The target is an SCP2 domain-containing protein from Acidimicrobiia, or possibly one domain of it: MTAARPPADMPVFPSDEWVDWLDAALSECRVDDSVGLVLEYHASDDDGSVFCWHVRIASGRVSAAVGRAGEAHGQPVLTLASDRDTAQAIAIEGESAQRAFAEGRLRFSGDPRLLLAARPAMEAIGAVLAGAD

Our starting design is a 92-residue minibinder: SKEEELVKSILDEILQKVKSDEGLFIFFVIAVAFENGEVETKEEVVEFAIELRDDDEIIEVLEGLIEMKEELSEETLEFLEYFLKVVKKNKQ

This is the structural model for those sequences.
Amino acid sequence: MTAARPPADMPVFPSDEWVDWLDAALSECRVDDSVGLVLEYHASDDDGSVFCWHVRIASGRVSAAVGRAGEAHGQPVLTLASDRDTAQAIAIEGESAQRAFAEGRLRFSGDPRLLLAARPAMEAIGAVLAGAD
Amino acid sequence: SKEEELVKSILDEILQKVKSDEGLFIFFVIAVAFENGEVETKEEVVEFAIELRDDDEIIEVLEGLIEMKEELSEETLEFLEYFLKVVKKNKQ
Repeated sequence: MTAARPPADMPVFPSDEWVDWLDAALSECRVDDSVGLVLEYHASDDDGSVFCWHVRIASGRVSAAVGRAGEAHGQPVLTLASDRDTAQAIAIEGESAQRAFAEGRLRFSGDPRLLLAARPAMEAIGAVLAGAD
Repeated sequence: SKEEELVKSILDEILQKVKSDEGLFIFFVIAVAFENGEVETKEEVVEFAIELRDDDEIIEVLEGLIEMKEELSEETLEFLEYFLKVVKKNKQ
């Protein structure tokens, strides 16, 4: 018997429905109005397919959407790329992204200073996922 | 280069061993900067880190890692002691 399980209403990861659920869960999150950036996640599978989603931090708000972020409004993008098992461990099982990076399971691209500005949003995402149990 | 390889091994060891959430975050950001080519040498790593965080926060993290000295390679311990010395001198 495991000590952790997903929230009762959380859709299966990865899926468009999971991303929509995350977006709704973040709708009440507030961050500093000055923060403007995107966290883009790539979860690759053994067959070469990639599931992408992104978290946009802008205007004091945090939102999530399926797919790559695109070039809208010139906001800087931080990309987090991993295999599917790693992405699932971070998204569902509460594993630290920093630990995954340290173990070489997560690749990060973009200006690392933006992580300072992104940290409250990353903590809010973690809090949503940890609220599952 | 040989120095870049040494810096990589030092940062990897620190990331593996650090216990605190703040230390993990600080060295995660440093390691990303290193992988992106923004810093290459020990001196550049230290200079980058000082720009990221308040000196007192960095000192606390470094002292915590140095307390684990029996678990650290000589090269990593030497780097951490150098880093701590620079940060303390910078703080005045």

The site is largely helical. The target's Phe101, Ala102, Phe108, Pro112, Leu115 and Leu116 form a nonpolar patch, bordered by Gln98, Arg99, Asp111, Arg113 and Arg119. The binder lays its second helix across this patch, with its first helix near Ala102 and its third near Arg113 and Leu116. Nothing here is measured: structures and binding effects alike are computed predictions.

Each mutant is built from, and compared with, the best design so far, which we call the reference. Residues numbered above 92 are the target's, and the rest are the binder's unless I say otherwise.

We begin with aspartate 21 to tyrosine and glutamate 35 to proline. Predicted binding is much weaker. In the reference, Asp21 only grazes the target's Arg119, while Glu35 rests against Phe101. The mutant has no reliable placement on the target. Proline lacks a backbone amide hydrogen and may disrupt the second helix, though we cannot separate the two replacements.

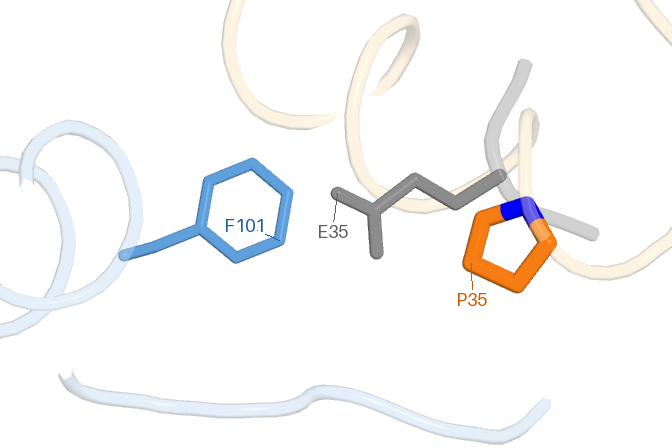
Glutamate 35 to proline beside Phe101, overlaid on the reference pose, with the old side chain gray, the new one orange and the target blue. Throughout, dashed lines are the polar contacts of just the one model drawn; the discussion ignores those that don't recur across predictions.

Next come aspartate 21 to threonine, phenylalanine 48 to isoleucine and leucine 52 to arginine, for a large predicted loss. On the third helix, Phe48 normally meets Arg113 and Leu52 meets Leu116. The new contacts are uncertain, but a positive charge seems a poor match for a nonpolar spot flanked by target arginines.

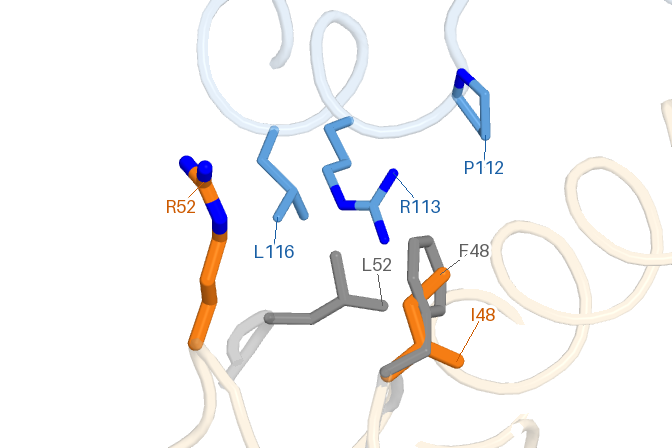
Leucine 52 to arginine and phenylalanine 48 to isoleucine, with target Pro112, Arg113 and Leu116.

Now take phenylalanine 25 to glycine, glutamate 35 to leucine and arginine 53 to proline. This mutant is predicted to bind far worse. Phe25 had covered Leu115, Leu116 and Arg119, Glu35 had touched Phe101, and the loop residue Arg53 had sat near the similarly charged Arg119. No dependable pose emerges. Glycine removes the ring and may loosen the helix, perhaps outweighing any relief of repulsion.

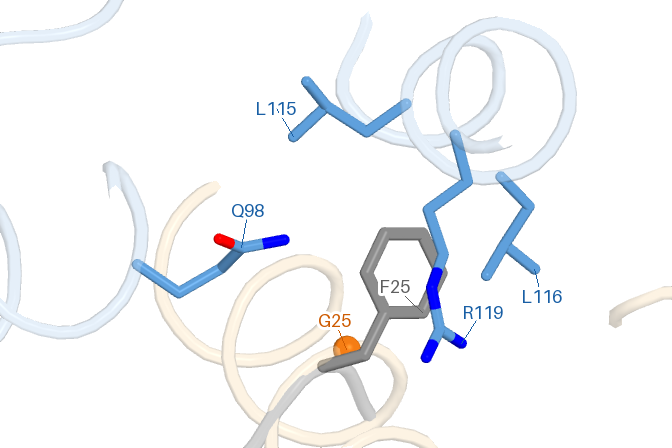
Phenylalanine 25 to glycine, facing target Leu115, Leu116 and Arg119.

Changing valine 18 to leucine and glutamate 22 to leucine is expected to hurt. Loop position 18 loses its backbone hydrogen bond to Arg99, and Leu22 merely brushes Arg119 where glutamate made a salt bridge. Leu24 also leaves Arg99, and Asn36 loses its hydrogen bond to the Gly110 backbone. Together, these losses around the rim plausibly explain the result.

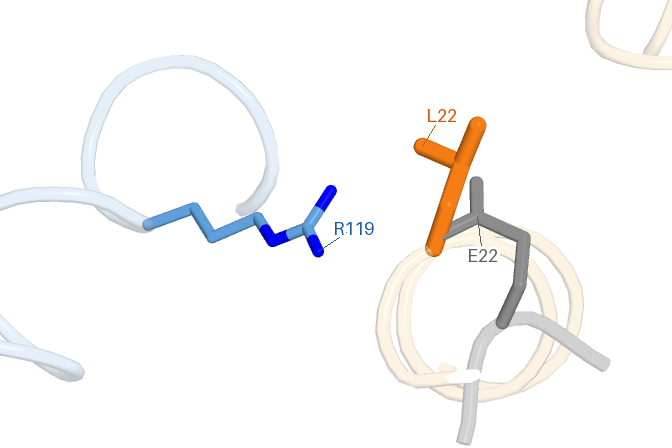
Glutamate 22 to leucine beside target Arg119.

With phenylalanine 25 to glutamate, valine 32 to threonine and glutamate 35 to tryptophan, predicted binding is far weaker. Val32 sits centrally in the reference, against Phe101, Phe108 and Pro112. We have no trustworthy structure for the mutant, but it puts polar groups at 25 and 32, which face largely nonpolar surface, and adds bulk beside Phe101.

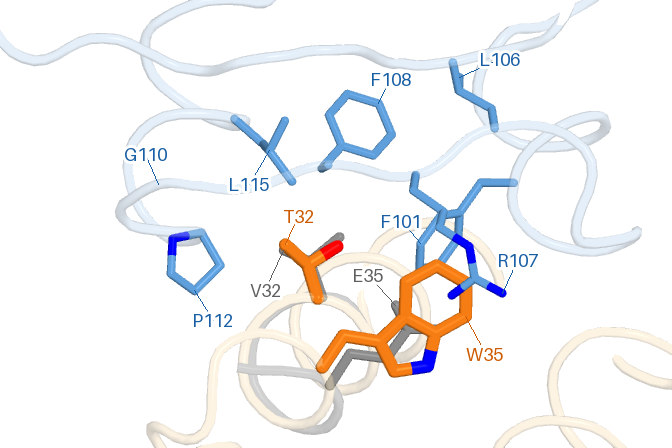
Valine 32 to threonine and glutamate 35 to tryptophan, near target Phe101, Phe108 and Pro112.

Now we change leucine 15 to tyrosine and alanine 31 to methionine. The result is a predicted gain. On the first helix, Tyr15 keeps leucine's contact with Ala102 and hydrogen-bonds to Gln98, giving up Phe101 and a backbone bond to Arg99. Met31 touches Phe101 as alanine did, and its longer, flexible side chain may cover that ring better. Elsewhere, Val32 reaches Leu115, Phe48 reaches Pro112 and Glu51 pairs with Arg113, while Leu24 draws away from Gln98 and Arg99. Neither replacement can claim the credit alone, and both enter the reference.

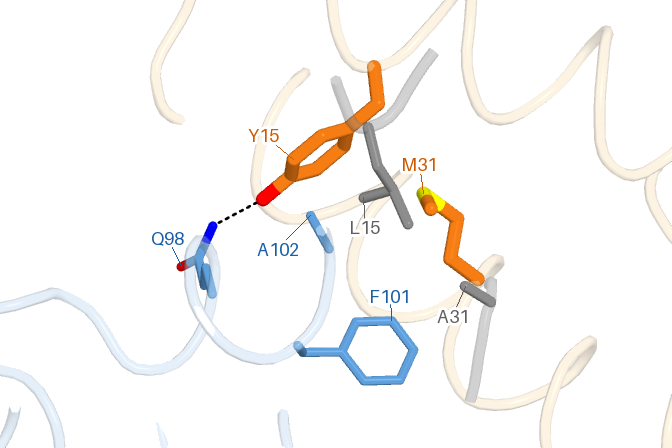
Leucine 15 to tyrosine and alanine 31 to methionine, with target Gln98, Phe101 and Ala102.

From there, phenylalanine 25 to glutamine, valine 32 to leucine and alanine 33 to valine are expected to hurt badly. Val32 and Ala33 both lie against Pro112, so enlarging them may crowd the interface, while glutamine offers Leu115 and Leu116 a polar neighbor. That remains an inference, since the mutant's position is unresolved.

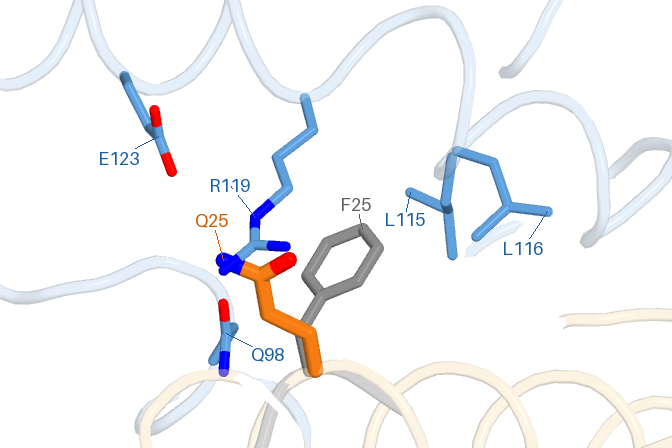
Phenylalanine 25 to glutamine, overlaid on the reference pose, near target Leu115, Leu116 and Arg119.

Phenylalanine 48 to glutamine, paired with aspartate 54 to arginine, gives a large predicted loss. The Phe48 ring had lain against Pro112 and Arg113, whereas Asp54, in a loop, had no lasting partner on the target. Without a credible pose, we can only suspect the missing ring, the added positive charge, or both.

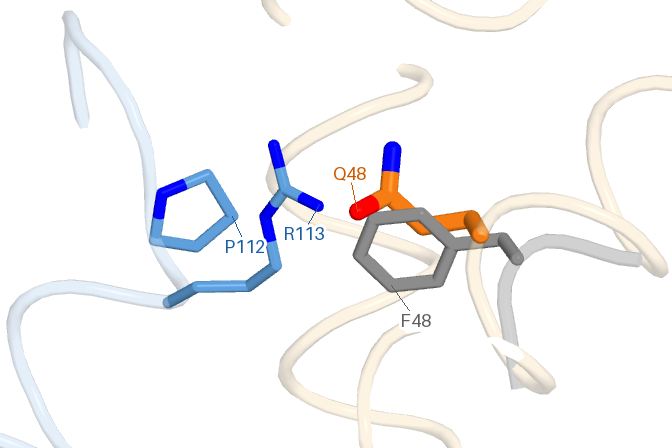
Phenylalanine 48 to glutamine beside target Pro112 and Arg113.

Consider phenylalanine 28 to alanine, valine 32 to glutamate and phenylalanine 48 to leucine. Predicted binding is much weaker. Phe28 and Val32 had shared the target's Phe101, Phe108 and Leu115, with Phe48 over Pro112 and Arg113. The mutant cannot be placed with confidence. Burying a carboxylate among nonpolar groups is usually costly, which makes Glu32 a likely contributor.

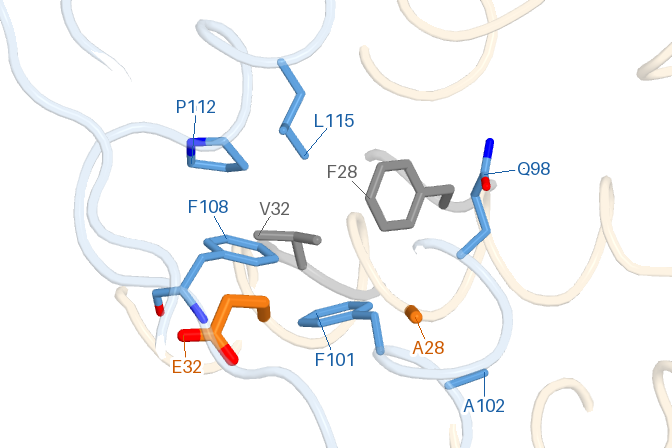
Valine 32 to glutamate and phenylalanine 28 to alanine, facing target Phe101, Phe108 and Leu115.

The mutant with valine 32 to tyrosine and glutamate 35 to glutamine is predicted to bind far worse. Yet Tyr32 keeps valine's partners, reaches the target's Leu78 and Ser109, and hydrogen-bonds to the backbone of Ser109 and Gly110. Gln35 stays against Phe101, although Phe48 loses Pro112. These contacts do not explain so large a drop, and they remind us that touching more of the target need not mean fitting it better.

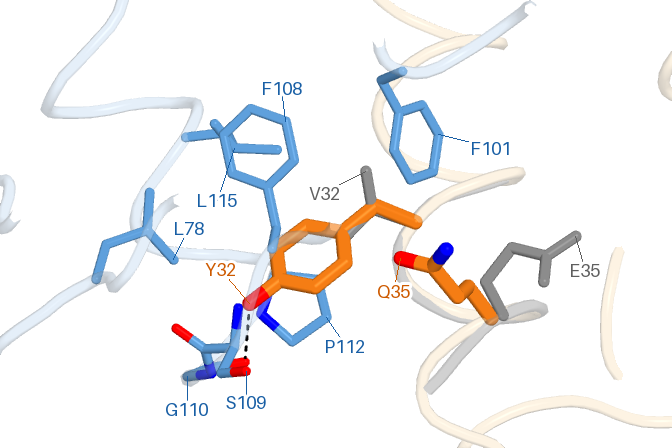
Valine 32 to tyrosine and glutamate 35 to glutamine, with target Leu78, Phe101, Ser109 and Gly110.

Next are leucine 24 to histidine, valine 32 to methionine and asparagine 36 to arginine. The predicted loss is large. Leu24 was scarcely touching Gln98, but Val32 occupied the center of the patch and Asn36 bonded to the Gly110 backbone. No clear binding arrangement appears, possibly because the longer side chains cannot fit those close quarters.

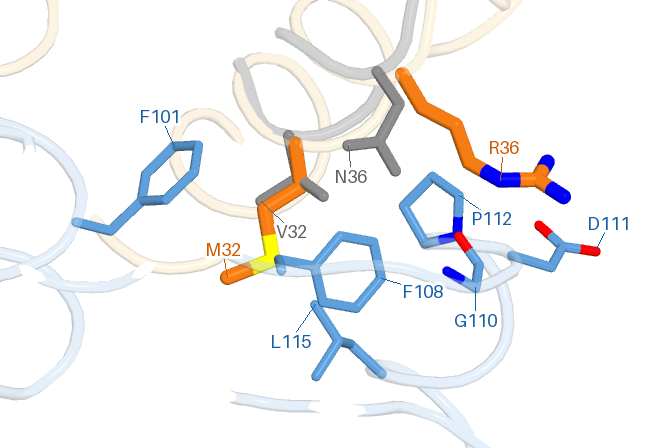
Valine 32 to methionine and asparagine 36 to arginine, near target Phe108, Gly110 and Pro112.

Now take tyrosine 15 to leucine and phenylalanine 28 to valine. Predicted binding is stronger. Leu15 keeps Ala102 but gives up the hydrogen bond to Gln98. Val28 still meets Gln98, Phe101 and Phe108, though no longer Leu115. Leu24 returns to Gln98 and Arg99, and Gln16 bonds to the Ala102 backbone, while Val32 loses Leu115, and Phe48 and Glu51 both lose Arg113. The smaller side chains may let the binder settle closer to the target helix carrying Gln98 and Ala102. This becomes the reference, with Met31 retained.

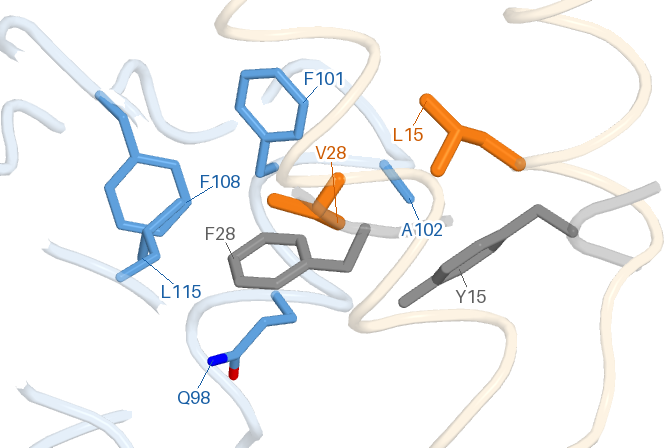
Phenylalanine 28 to valine and tyrosine 15 to leucine, with target Gln98, Phe101, Ala102 and Phe108.

Leucine 15 to phenylalanine, phenylalanine 25 to serine and glutamate 38 to arginine are together expected to hurt greatly. Phe15 adds contact with Phe101. Ser25 hydrogen-bonds to Arg119 but leaves Gln98, Leu115 and Leu116, and the Glu22 salt bridge disappears. At loop position 38 the charge relationships reverse: glutamate paired with Arg113 and sat uneasily near Asp111, whereas arginine pairs with Asp111 and confronts Arg113. That exchange may be unfavorable, even with Glu51 now reaching Arg113.

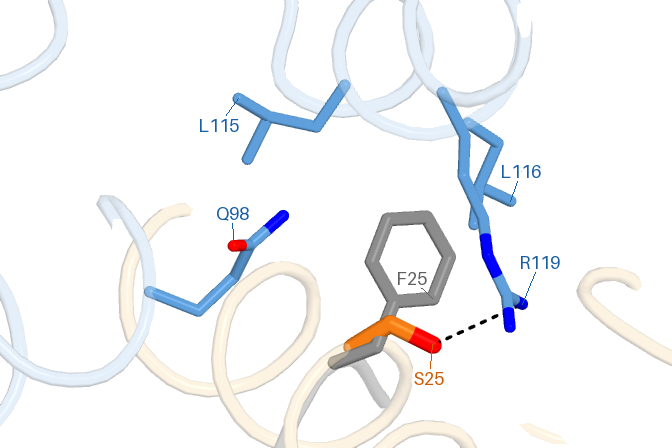
Phenylalanine 25 to serine, facing target Gln98, Leu115, Leu116 and Arg119.

With methionine 31 to phenylalanine and glutamate 38 to lysine, the design is predicted to bind much worse. Position 31 remains against Phe101, but Lys38 only skims Pro112, and the salt bridge to Arg113 is gone. Losing that pairing is a plausible cause, though the rigid ring at 31 could also contribute.

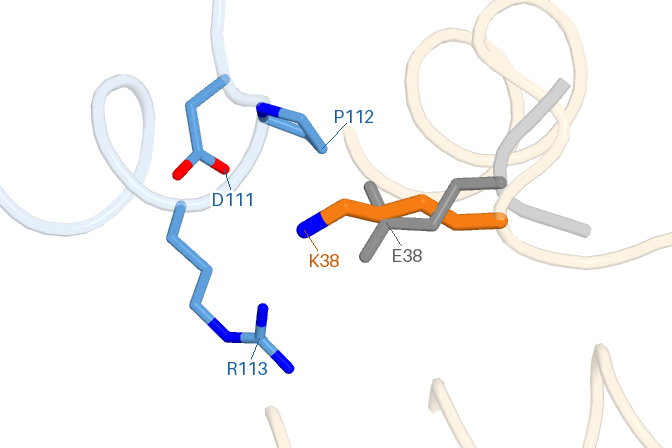
Glutamate 38 to lysine beside target Asp111, Pro112 and Arg113.

We turn to glutamate 38 to tyrosine and phenylalanine 48 to glutamine, and get a large predicted loss. Tyr38 lies along Asp111 and Pro112 but has no charge to offer Arg113. Gln48 has no stable hold on the target, and Val29 shifts from Pro112 to Leu116. The binder seems to sacrifice both charge pairing and nonpolar cover here.

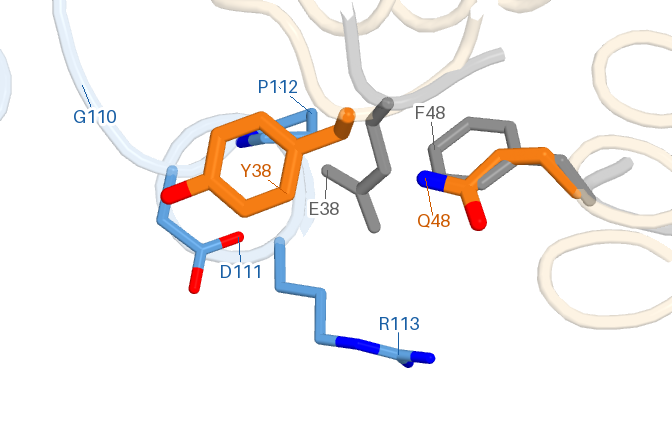
Glutamate 38 to tyrosine and phenylalanine 48 to glutamine, near target Asp111, Pro112 and Arg113.

For glutamate 22 to arginine plus valine 29 to threonine, predicted binding is weaker. Position 22 now sets a positive charge beside Arg119, its former salt-bridge partner, although Glu57 pairs with that arginine instead and may soften the cost. Thr29 keeps Pro112 and trades Leu115 for Leu116, bringing a hydroxyl to a nonpolar surface. Phe25 loses Leu115 as well.

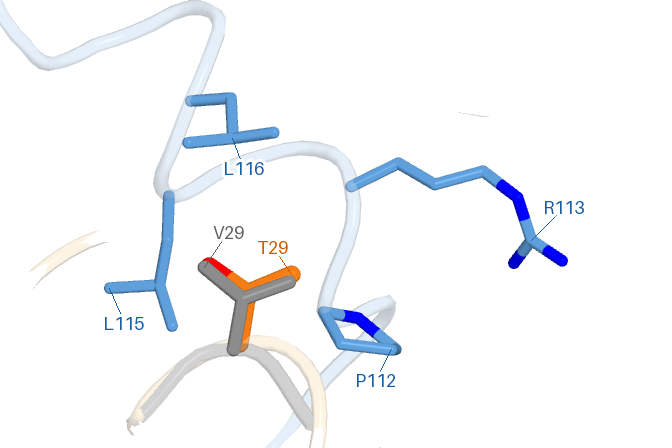
Valine 29 to threonine, with target Pro112, Leu115 and Leu116.

Next we change leucine 15 to tryptophan, phenylalanine 25 to lysine and leucine 52 to tyrosine. This combination is expected to hurt severely. Leu15 had met Ala102, Phe25 had stretched from Gln98 to Arg119, and Leu52 had touched Arg113 and Leu116. The new pose is too uncertain to read, but lysine may repel Arg119, and tryptophan may be too bulky at 15.

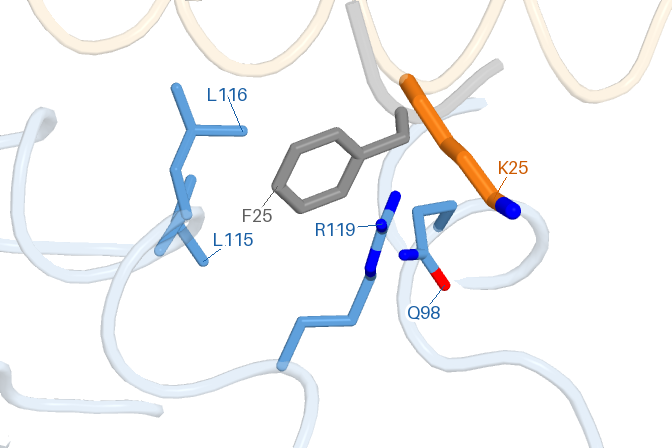
Phenylalanine 25 to lysine, facing target Gln98, Leu115, Leu116 and Arg119.

Consider phenylalanine 25 to serine, valine 29 to methionine and leucine 52 to tryptophan. These are expected to help. Ser25 retains only Arg119, while Met29 gives up Leu115 and spans Pro112, Arg113 and Leu116. Trp52 leaves Leu116 but stays against Arg113, a suitable partner for an aromatic ring. Val32 regains Leu115 and Arg53 reaches Leu116, though Gln16 loses its bond to Ala102. We saw the same serine in a large predicted loss, so context appears to matter: here, neighbors may cover the surface that phenylalanine vacates. All three replacements join the reference.

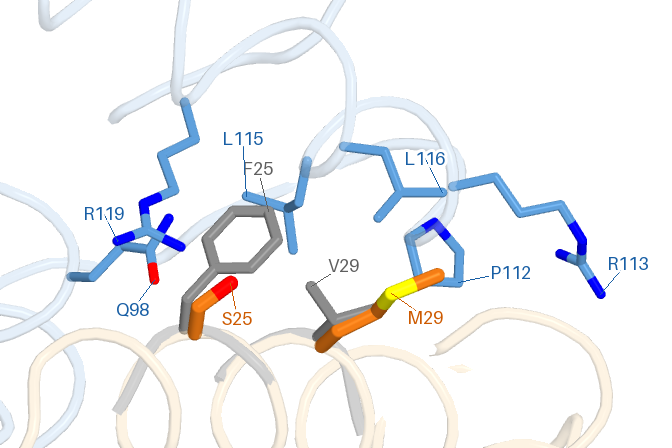
Valine 29 to methionine and phenylalanine 25 to serine, with target Pro112, Arg113, Leu116 and Arg119.

Now take leucine 15 to glutamate and leucine 24 to alanine. This mutant is predicted to bind far worse. Leu15 had rested on Ala102, and Leu24 along Gln98 and Arg99. No convincing complex emerges, perhaps because a charge at one position and a shortened side chain at the other strip nonpolar support from this edge.

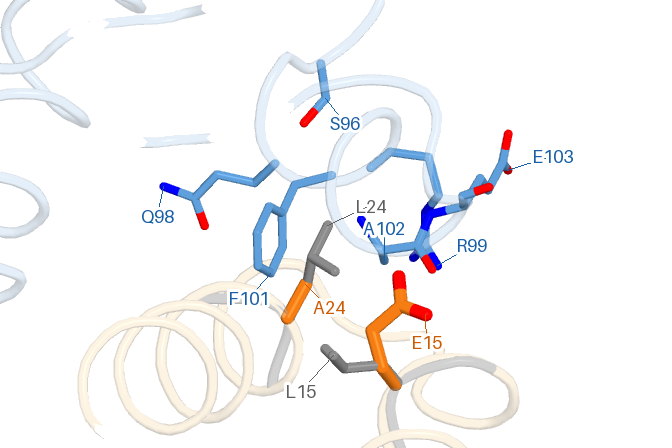
Leucine 15 to glutamate and leucine 24 to alanine, overlaid on the reference pose, near target Gln98, Arg99 and Ala102.

The best design overall therefore carries phenylalanine 25 to serine, phenylalanine 28 to valine, valine 29 to methionine, alanine 31 to methionine and leucine 52 to tryptophan. Its predicted binding is much stronger than that of the starting design, and its interface is modelled with confidence.

Here is its sequence: SKEEELVKSILDEILQKVKSDEGLSIFVMIMVAFENGEVETKEEVVEFAIEWRDDDEIIEVLEGLIEMKEELSEETLEFLEYFLKVVKKNKQ

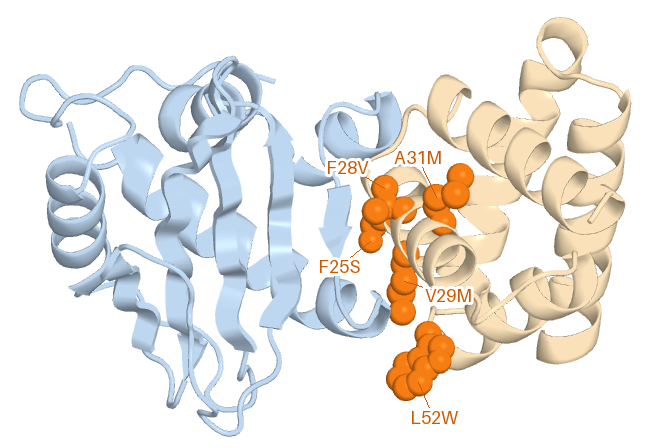
The whole final complex, with the target pale blue, the binder pale orange and side chains that differ from the start as orange spheres.

So what does this target want? Replacements always came in groups, so the advice for any one position is an inference. The predictions favor a nonpolar face on the second helix, with compact valines at 28 and 32 against Phe101 and Phe108, methionine at 31 beside Phe101, and methionine at 29 across Pro112 and Leu116. Position 25 can be small when Met29 and Trp52 accompany it. On the flanks, they favor leucines at 15 and 24 toward Ala102, Gln98 and Arg99, and aromatic rings at 48 and 52 toward Pro112 and Arg113.

Around the rim, the predictions favor glutamates at 22 and 38 to pair with Arg119 and Arg113, Glu35 beside Phe101, and the hydrogen bonds from Val18 to Arg99 and Asn36 to Gly110. They argue against positive replacements facing the target's arginines, larger or polar side chains at 32, removing the ring at 48, new charges on the nonpolar patch, and proline or glycine within the second helix.